Reading the interface of a minibinder against lysozyme g

The target, lysozyme g: MGSHEMAGELPYMNKYKSIIKRVGSNHGVEPSIIAGIISRETRAGTGAGLVNGWGDNGNAFGLMQVDKNWHIPRGRWDSEEHLSQATGILVGIIGSVQRKFPSWTKEQQLRGGLAAYNVGLDKVHCYSRVDEMTTGGDYSMDVLARAQFYRRNGY

The starting design, a helical binder of 91 residues: MKPLSDKELQAMAKAIYEEAKKNPEARKAYRIFFDLVEQGATKEELEKAAKGSSDLFELMLELFKYHLLTHDEKEARKTFIEIMAMFTPHR

Predicted starting complex, target first:
């Protein structure tokens, strides 16, 4: 996503800025990372495929696209409760990555957690190919790039 | 009482995940169990939820109770969730 497209997204993301910061604080996750996921998953809620907060043909719910086939979605699609649920899932996945790859650095474990959020931990085999099986082959790299944009913009 | 190693618990987690993948009733139990545990449900609340539930729910509950009995309780719940949910797709 180019910087021009991200600048256009910013006003929509800013609607959620206070809840993103609160959720990040409560879970120990940088708010910019949460914004990066929301940006990649739903373009801050503006994604063309969303119907009443549901994407992926009705399989994924909310700003952070929680898979209903494996979780019970909580709260409204754009609510603090939804963001807290999805962020808690991410924190759990990062913990699972730390157990699977204890020799990875904290930064590598974060990137692995982002990749596993998208594709599942059983598809993450080594750091050099961490995104190989993710949507578009670039999920964790793209989320981190989006997070850098939002960090520069006050997240 | 001898705790399951992390590797043994991971193997159980994988087997449970594979059953949930192929069996819709097992997956329903899987989703409900994790929702309750993630929200802080007590052992007693989970035991109440287990009545009339599937074999998979009961298995997960027994593993949870065993884990809590054989580990330091401060992080035992968090650790259990991290290991037991490692294979769960999220997106």

The site includes a target loop carrying Trp70, His71 and Arg74, a helical stretch from Gly88 to Lys100, and a region around Glu41 and Tyr117. The binder starts with helices 1 and 2 against the loop, helix 5 along the helical stretch, and its tail near target Glu41. Nothing here is measured in a laboratory: every structure and outcome is computed.

Round 1. Is M86Y predicted to strengthen or weaken binding to the target?

Prediction: Neither; binding stays about the same, and the start remains the running best. In binder helix 5, Met86 rests against target Leu121. Tyrosine keeps that contact, adds a backbone hydrogen bond there and reaches target Lys100. Meanwhile binder Asp6, Thr79 and Ile83 lose interactions with target Arg99, so gains and losses may cancel.

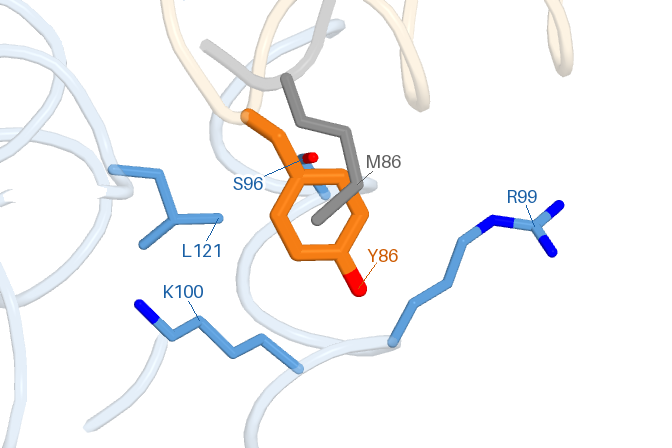
M86Y near target Ser96, Arg99, Lys100 and Leu121, with the old side chain gray, the new one orange and target residues blue. In every panel, a dashed line is a polar contact in that particular model; only those that persist from model to model count as bonds in the text.

Round 2. Is E82K deleterious to binding?

Prediction: Yes, severely, and the change is dropped. Glu82 in binder helix 5 lies against target Gly95 and forms a salt bridge with Arg99. Lysine loses both, keeping only a backbone hydrogen bond to target Ser96. The likely cause is charge reversal, which turns attraction to the arginine into repulsion.

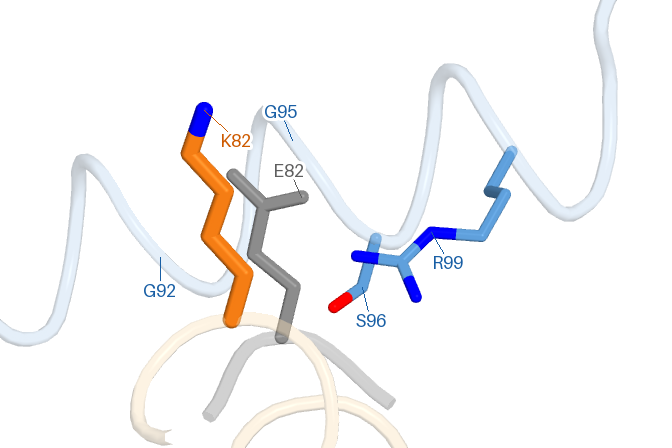
E82K beside target Gly92, Gly95, Ser96 and Arg99.

Round 3. Would a variant with R27I and Q39G be preferred over the running best for engaging the target?

Prediction: No, the running best is expected to bind far better and stays. In binder helix 2, Arg27 hydrogen-bonds to the backbone of target Asn69 and leans on Trp70, while binder Gln39 touches target Arg74. The variant cannot be placed reliably, so its contacts are unknown. Isoleucine lacks arginine's hydrogen-bonding group and glycine can loosen a helix, but neither can be singled out.

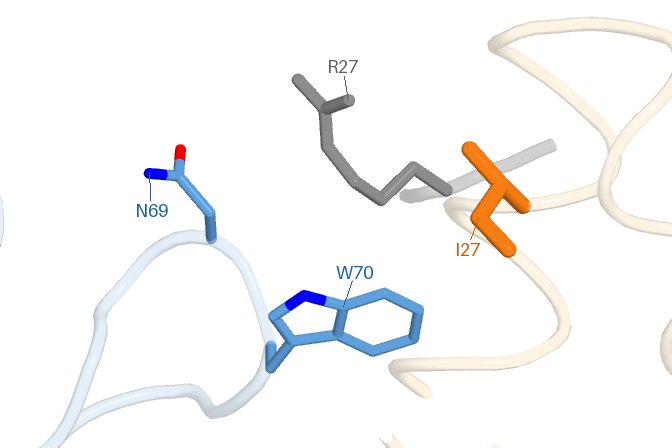
R27I beside target Asn69 and Trp70.

Round 4. Is E38Y expected to strengthen or weaken binding?

Prediction: It strengthens binding, and E38Y is carried forward. Glu38 in binder helix 2 has no lasting contact with the target, whereas tyrosine reaches target Ile89. Shedding a negative charge near this nonpolar residue may be what helps; the new contact alone does not show that the ring is responsible.

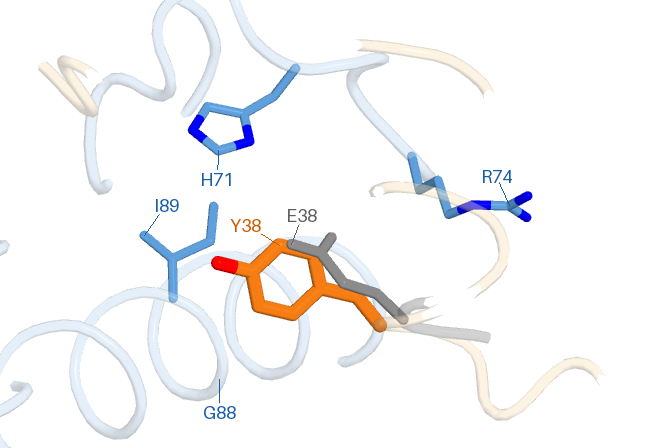
E38Y near target His71, Arg74, Gly88 and Ile89.

Round 5. Are D6E and H67I together deleterious to binding?

Prediction: No, they are advantageous, and both join E38Y in the running best. In binder helix 1, Glu6 keeps the salt bridge that aspartate makes with target Arg99. Position 67, in binder helix 4, makes no sustained target contact before or after. Longer reach at 6 or better internal packing at 67 could help, but the pair cannot be separated.

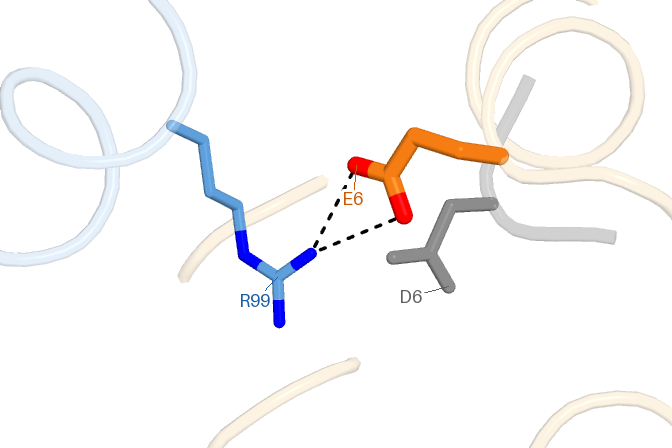
D6E beside target Arg99.

Round 6. Would M86Q be preferred over the running best?

Prediction: No, the running best binds better and is kept. Binder Met86 now lies against target Ser96 and Lys100. Glutamine touches target Leu121 instead, and binder Ile83 and Arg91 also lose contacts. Since tyrosine is tolerated here, the position probably needs more nonpolar surface than an amide offers.

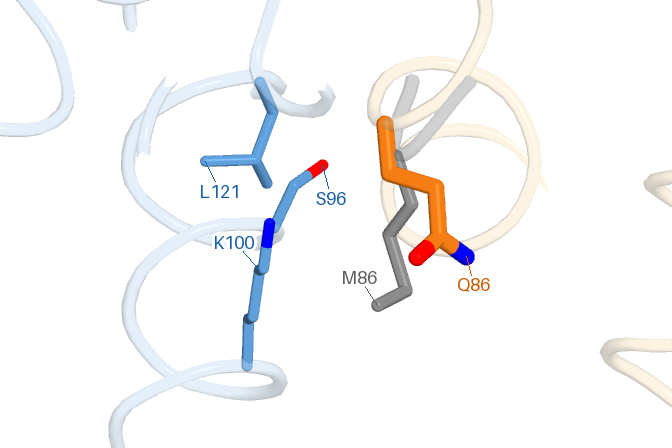
M86Q among target Ser96, Lys100 and Leu121.

Round 7. Is D55P predicted to strengthen or weaken binding?

Prediction: Neither; binding is about the same, so Asp55 stays. Neither residue at this position in binder helix 4 holds a contact with the target. Proline can disrupt a helix, but it appears to be accommodated here.

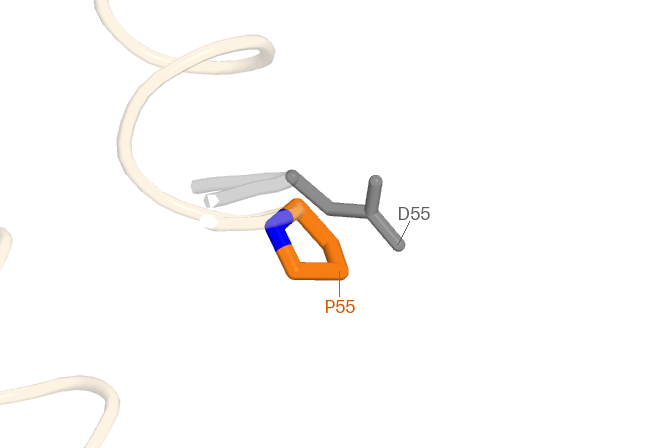
D55P, with no target residue close enough to be drawn.

Round 8. Is I81Y deleterious to binding?

Prediction: Yes, and it is set aside. Ile81 in binder helix 5 only grazes target Gly92 and Ser96. Tyrosine settles against target Ile89 and Gly92, while binder Tyr38 shifts from target Ile89 to Gln85. The two rings may be competing for the same space, so added contact need not be an advantage.

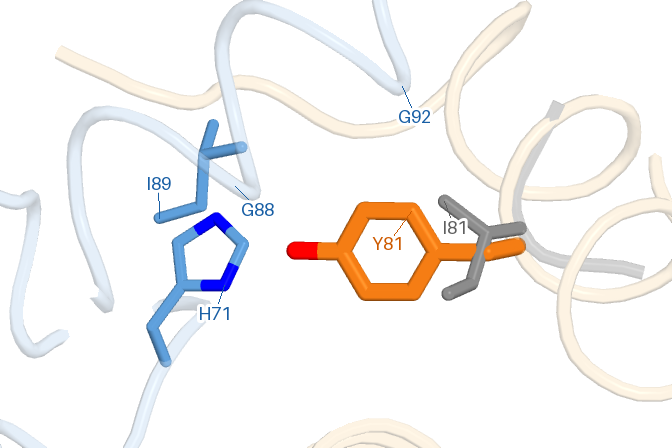
I81Y near target His71, Gly88, Ile89 and Gly92.

Round 9. Would Y38S be preferred over the running best?

Prediction: No; the two bind about equally, and Tyr38 stays. Serine gives up the contact with target Ile89, while binder Phe34, Ala85 and Met86 pick up contacts elsewhere. That a small neutral residue matches tyrosine suggests the gain in round 4 owes more to removing glutamate than to adding a ring.

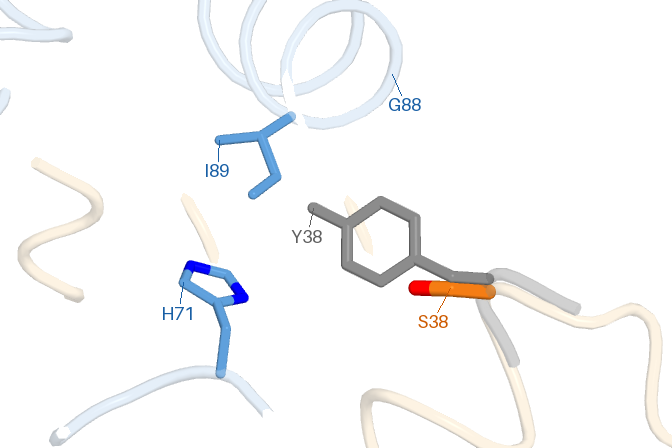
Y38S near target His71, Gly88 and Ile89.

Round 10. Are R27W and R91P together expected to strengthen or weaken binding?

Prediction: They weaken it greatly, and neither is kept. Arg91, the binder's last residue, forms a salt bridge with target Glu41 and backbone hydrogen bonds with Asp67 and Tyr117. Proline, lacking both charge and a backbone NH, merely rests on target Ile93 and Tyr117. Binder Trp27 retains contact with target Trp70, but binder Ala20 and Tyr30 lose theirs. Either change could contribute.

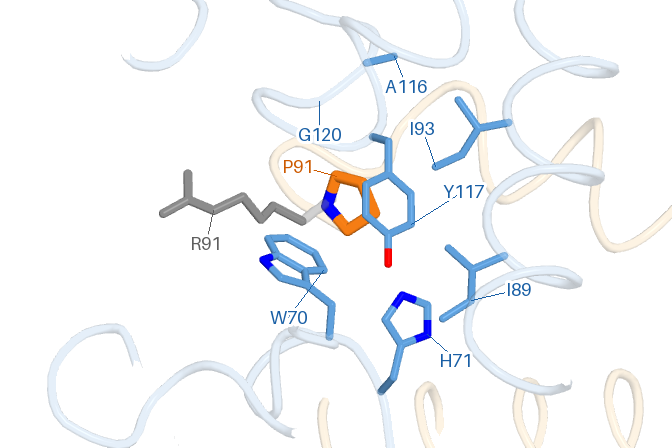
R91P near target His71, Ile93, Ala116 and Tyr117, with the old binder laid onto the new pose.

Round 11. Are Y30I and R31S together deleterious to binding?

Prediction: No, they are neutral, and the running best is unchanged. In binder helix 2, isoleucine meets target Trp70 as Tyr30 does. Serine keeps Arg31's contacts with target Trp70 and His71 but loses Asn69 and Ile72. Covering the tryptophan may matter more here than reaching those neighbours.

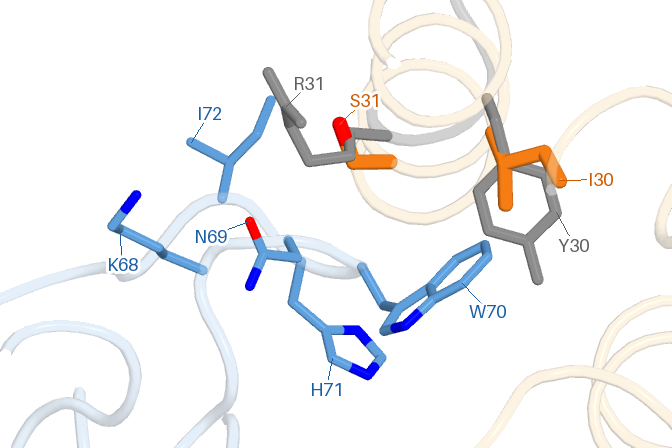
Y30I and R31S along target Lys68, Asn69, Trp70, His71 and Ile72.

Round 12. Would Y30V be preferred over the running best?

Prediction: No; neither binds clearly better, so Tyr30 stays. Valine, like tyrosine and isoleucine, sits against target Trp70. A modest nonpolar side chain seems sufficient at this binder position.

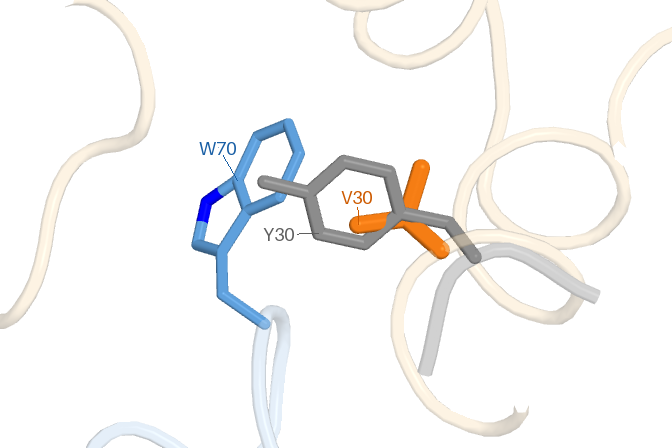
Y30V beside target Trp70.

Round 13. Is R27W alone predicted to strengthen or weaken binding?

Prediction: It weakens binding, and Arg27 stays. Both residues touch target Trp70, and tryptophan adds a hydrogen bond to the backbone of target Asn69. Yet binder Ala20 and Tyr30 again come away from Trp70, suggesting that the bulky ring crowds them out. The loss is smaller than in round 10, which implies that R91P does harm of its own there.

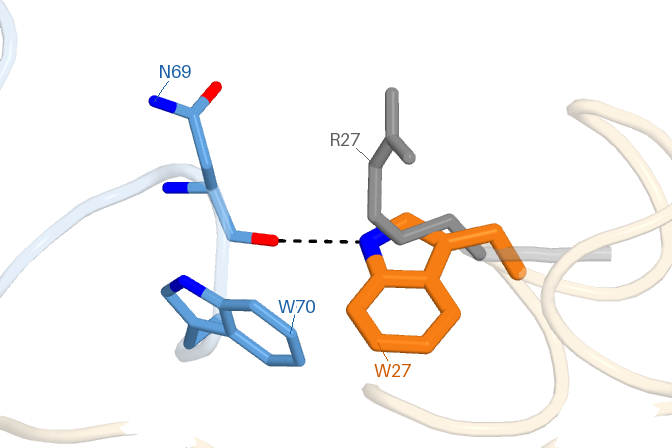
R27W beside target Asn69 and Trp70.

Round 14. Is K21N deleterious to binding?

Prediction: No, it is neutral, and it is not carried forward. Lys21 in binder helix 1 only brushes target Trp70, while asparagine makes fuller contact. Binder Arg31 and His90 also gain hydrogen bonds to the target loop. The contacts do not explain why no benefit follows.

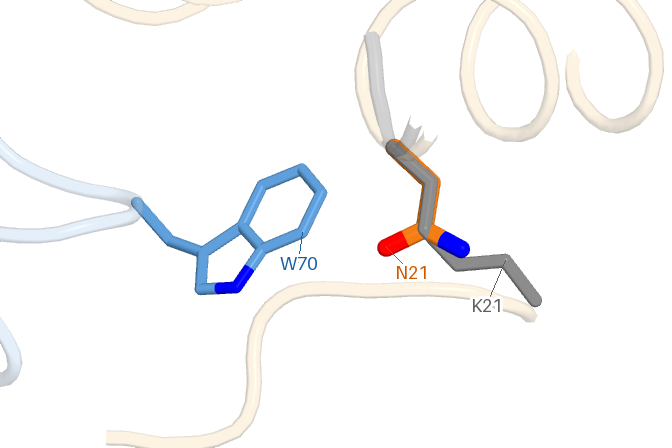
K21N beside target Trp70.

Round 15. Would a variant with R31Q and R91Y be preferred over the running best?

Prediction: No, the running best binds better and stands. Binder Gln31 stays on target Trp70 and Ile72 and hydrogen-bonds to the backbones of Lys68 and Asn69. Binder Tyr91 lies against target Asp56, Ala60 and Gln65, losing the salt bridge to Glu41 and the backbone bonds to Asp67 and Tyr117. Since position 31 accepts serine in round 11, R91Y is the likelier cause, though it is not isolated.

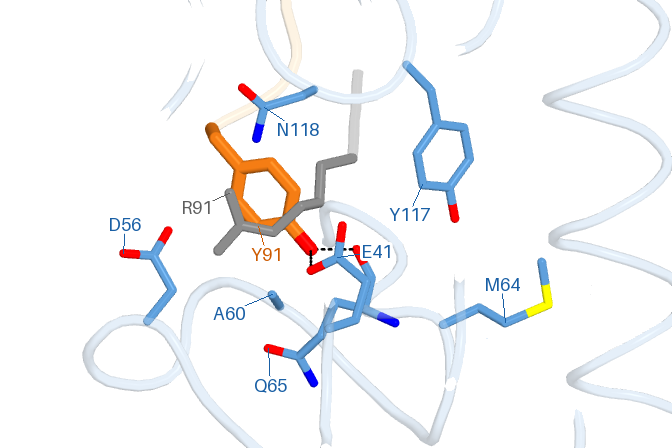
R91Y near target Glu41, Asp56, Ala60, Gln65 and Tyr117, with the old binder laid onto the new pose.

Round 16. Are I83M and A85M together expected to strengthen or weaken binding?

Prediction: Neither; binding holds about level, and neither change is kept. In binder helix 5, Met83 largely gives up isoleucine's contact with target Arg99. Binder Met85 reaches target His71 and Ile93, where alanine only skims the surface. The two effects may offset each other, or both may be small.

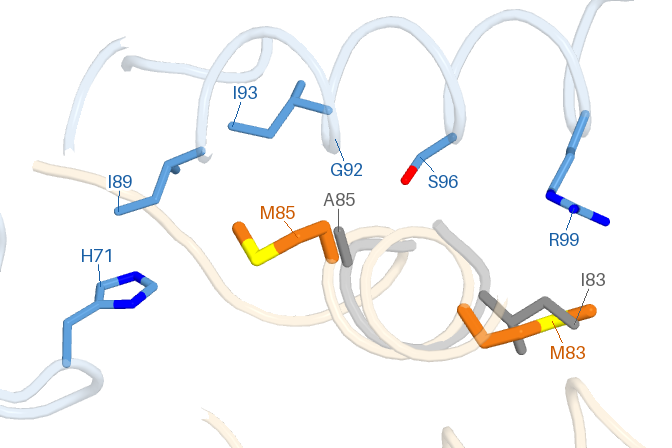
I83M and A85M near target His71, Ile93, Ser96 and Arg99.

Round 17. Are E82K and R91Y together deleterious to binding?

Prediction: Yes, severely, and both are dropped. In the running best, Glu82 pairs with target Arg99 and binder Arg91 with target Glu41. The variant has no dependable modelled position from which to read contacts. It removes the binder's partner in both salt bridges, and round 2 suggests that E82K alone could account for a large loss.

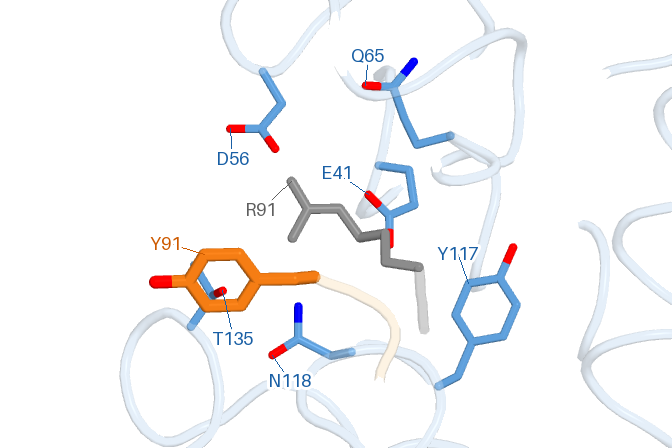
R91Y near target Glu41, Asp56, Gln65 and Tyr117, with the variant laid onto the earlier design's pose.

Round 18. Would F34M be preferred over the running best?

Prediction: Yes, it binds better and becomes the running best. Neither phenylalanine nor methionine at this position in binder helix 2 touches the target consistently. Binder Ala85 gains contact with target Ile93, while binder Arg91 loses its packing against target Glu41 but keeps the salt bridge. Flexible methionine may let the helices settle differently, though the contacts do not establish a cause.

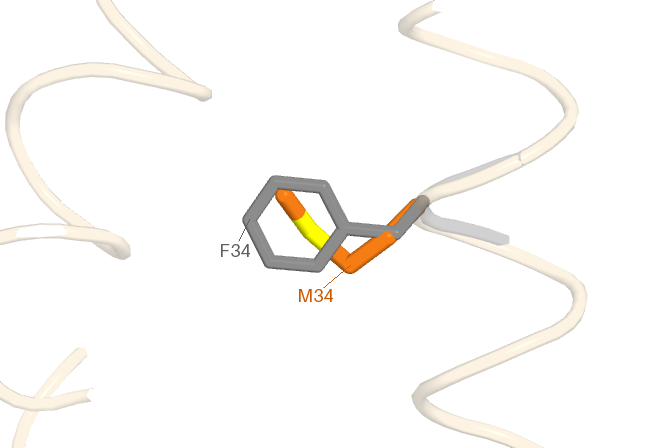
F34M, with no target residue close enough to be drawn.

The overall best carries D6E, F34M, E38Y and H67I. It is predicted to bind far better than the start, and its interface is modelled with confidence.

Its sequence: MKPLSEKELQAMAKAIYEEAKKNPEARKAYRIFMDLVYQGATKEELEKAAKGSSDLFELMLELFKYILLTHDEKEARKTFIEIMAMFTPHR

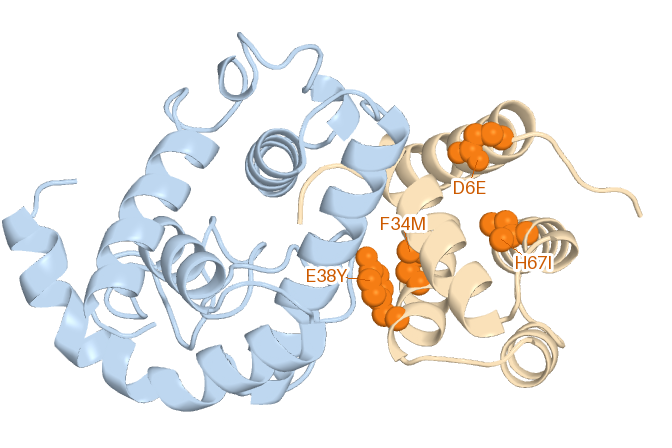
The whole final complex, with the target pale blue, the binder pale orange and the side chains that differ from the start as orange spheres.

What does this target want from a binder? The predictions favor matching charges at two places. Target Arg99 takes acidic partners, binder Glu82 supported by Glu6, and target Glu41 takes binder Arg91, whose backbone also bonds to target Asp67 and Tyr117. They also favor surrounding target Trp70 with binder Tyr17, Ala20, Arg27, Thr88, Pro89 and positions 30 and 31. Arginine is the best residue tried at 27, whereas 30 accepts smaller nonpolar side chains and 31 accepts serine alongside Ile30.

Elsewhere on the binder, the predictions favor methionine or tyrosine at 86, an uncharged residue at 38, methionine at 34, and Glu6 with Ile67 as a pair, so positions without direct target contact deserve attention too. They disfavor lysine at 82, bulky rings at 27 and 81, glutamine at 86, and R27I combined with Q39G. Replacing Arg91 also looks costly, although that evidence comes only from paired changes.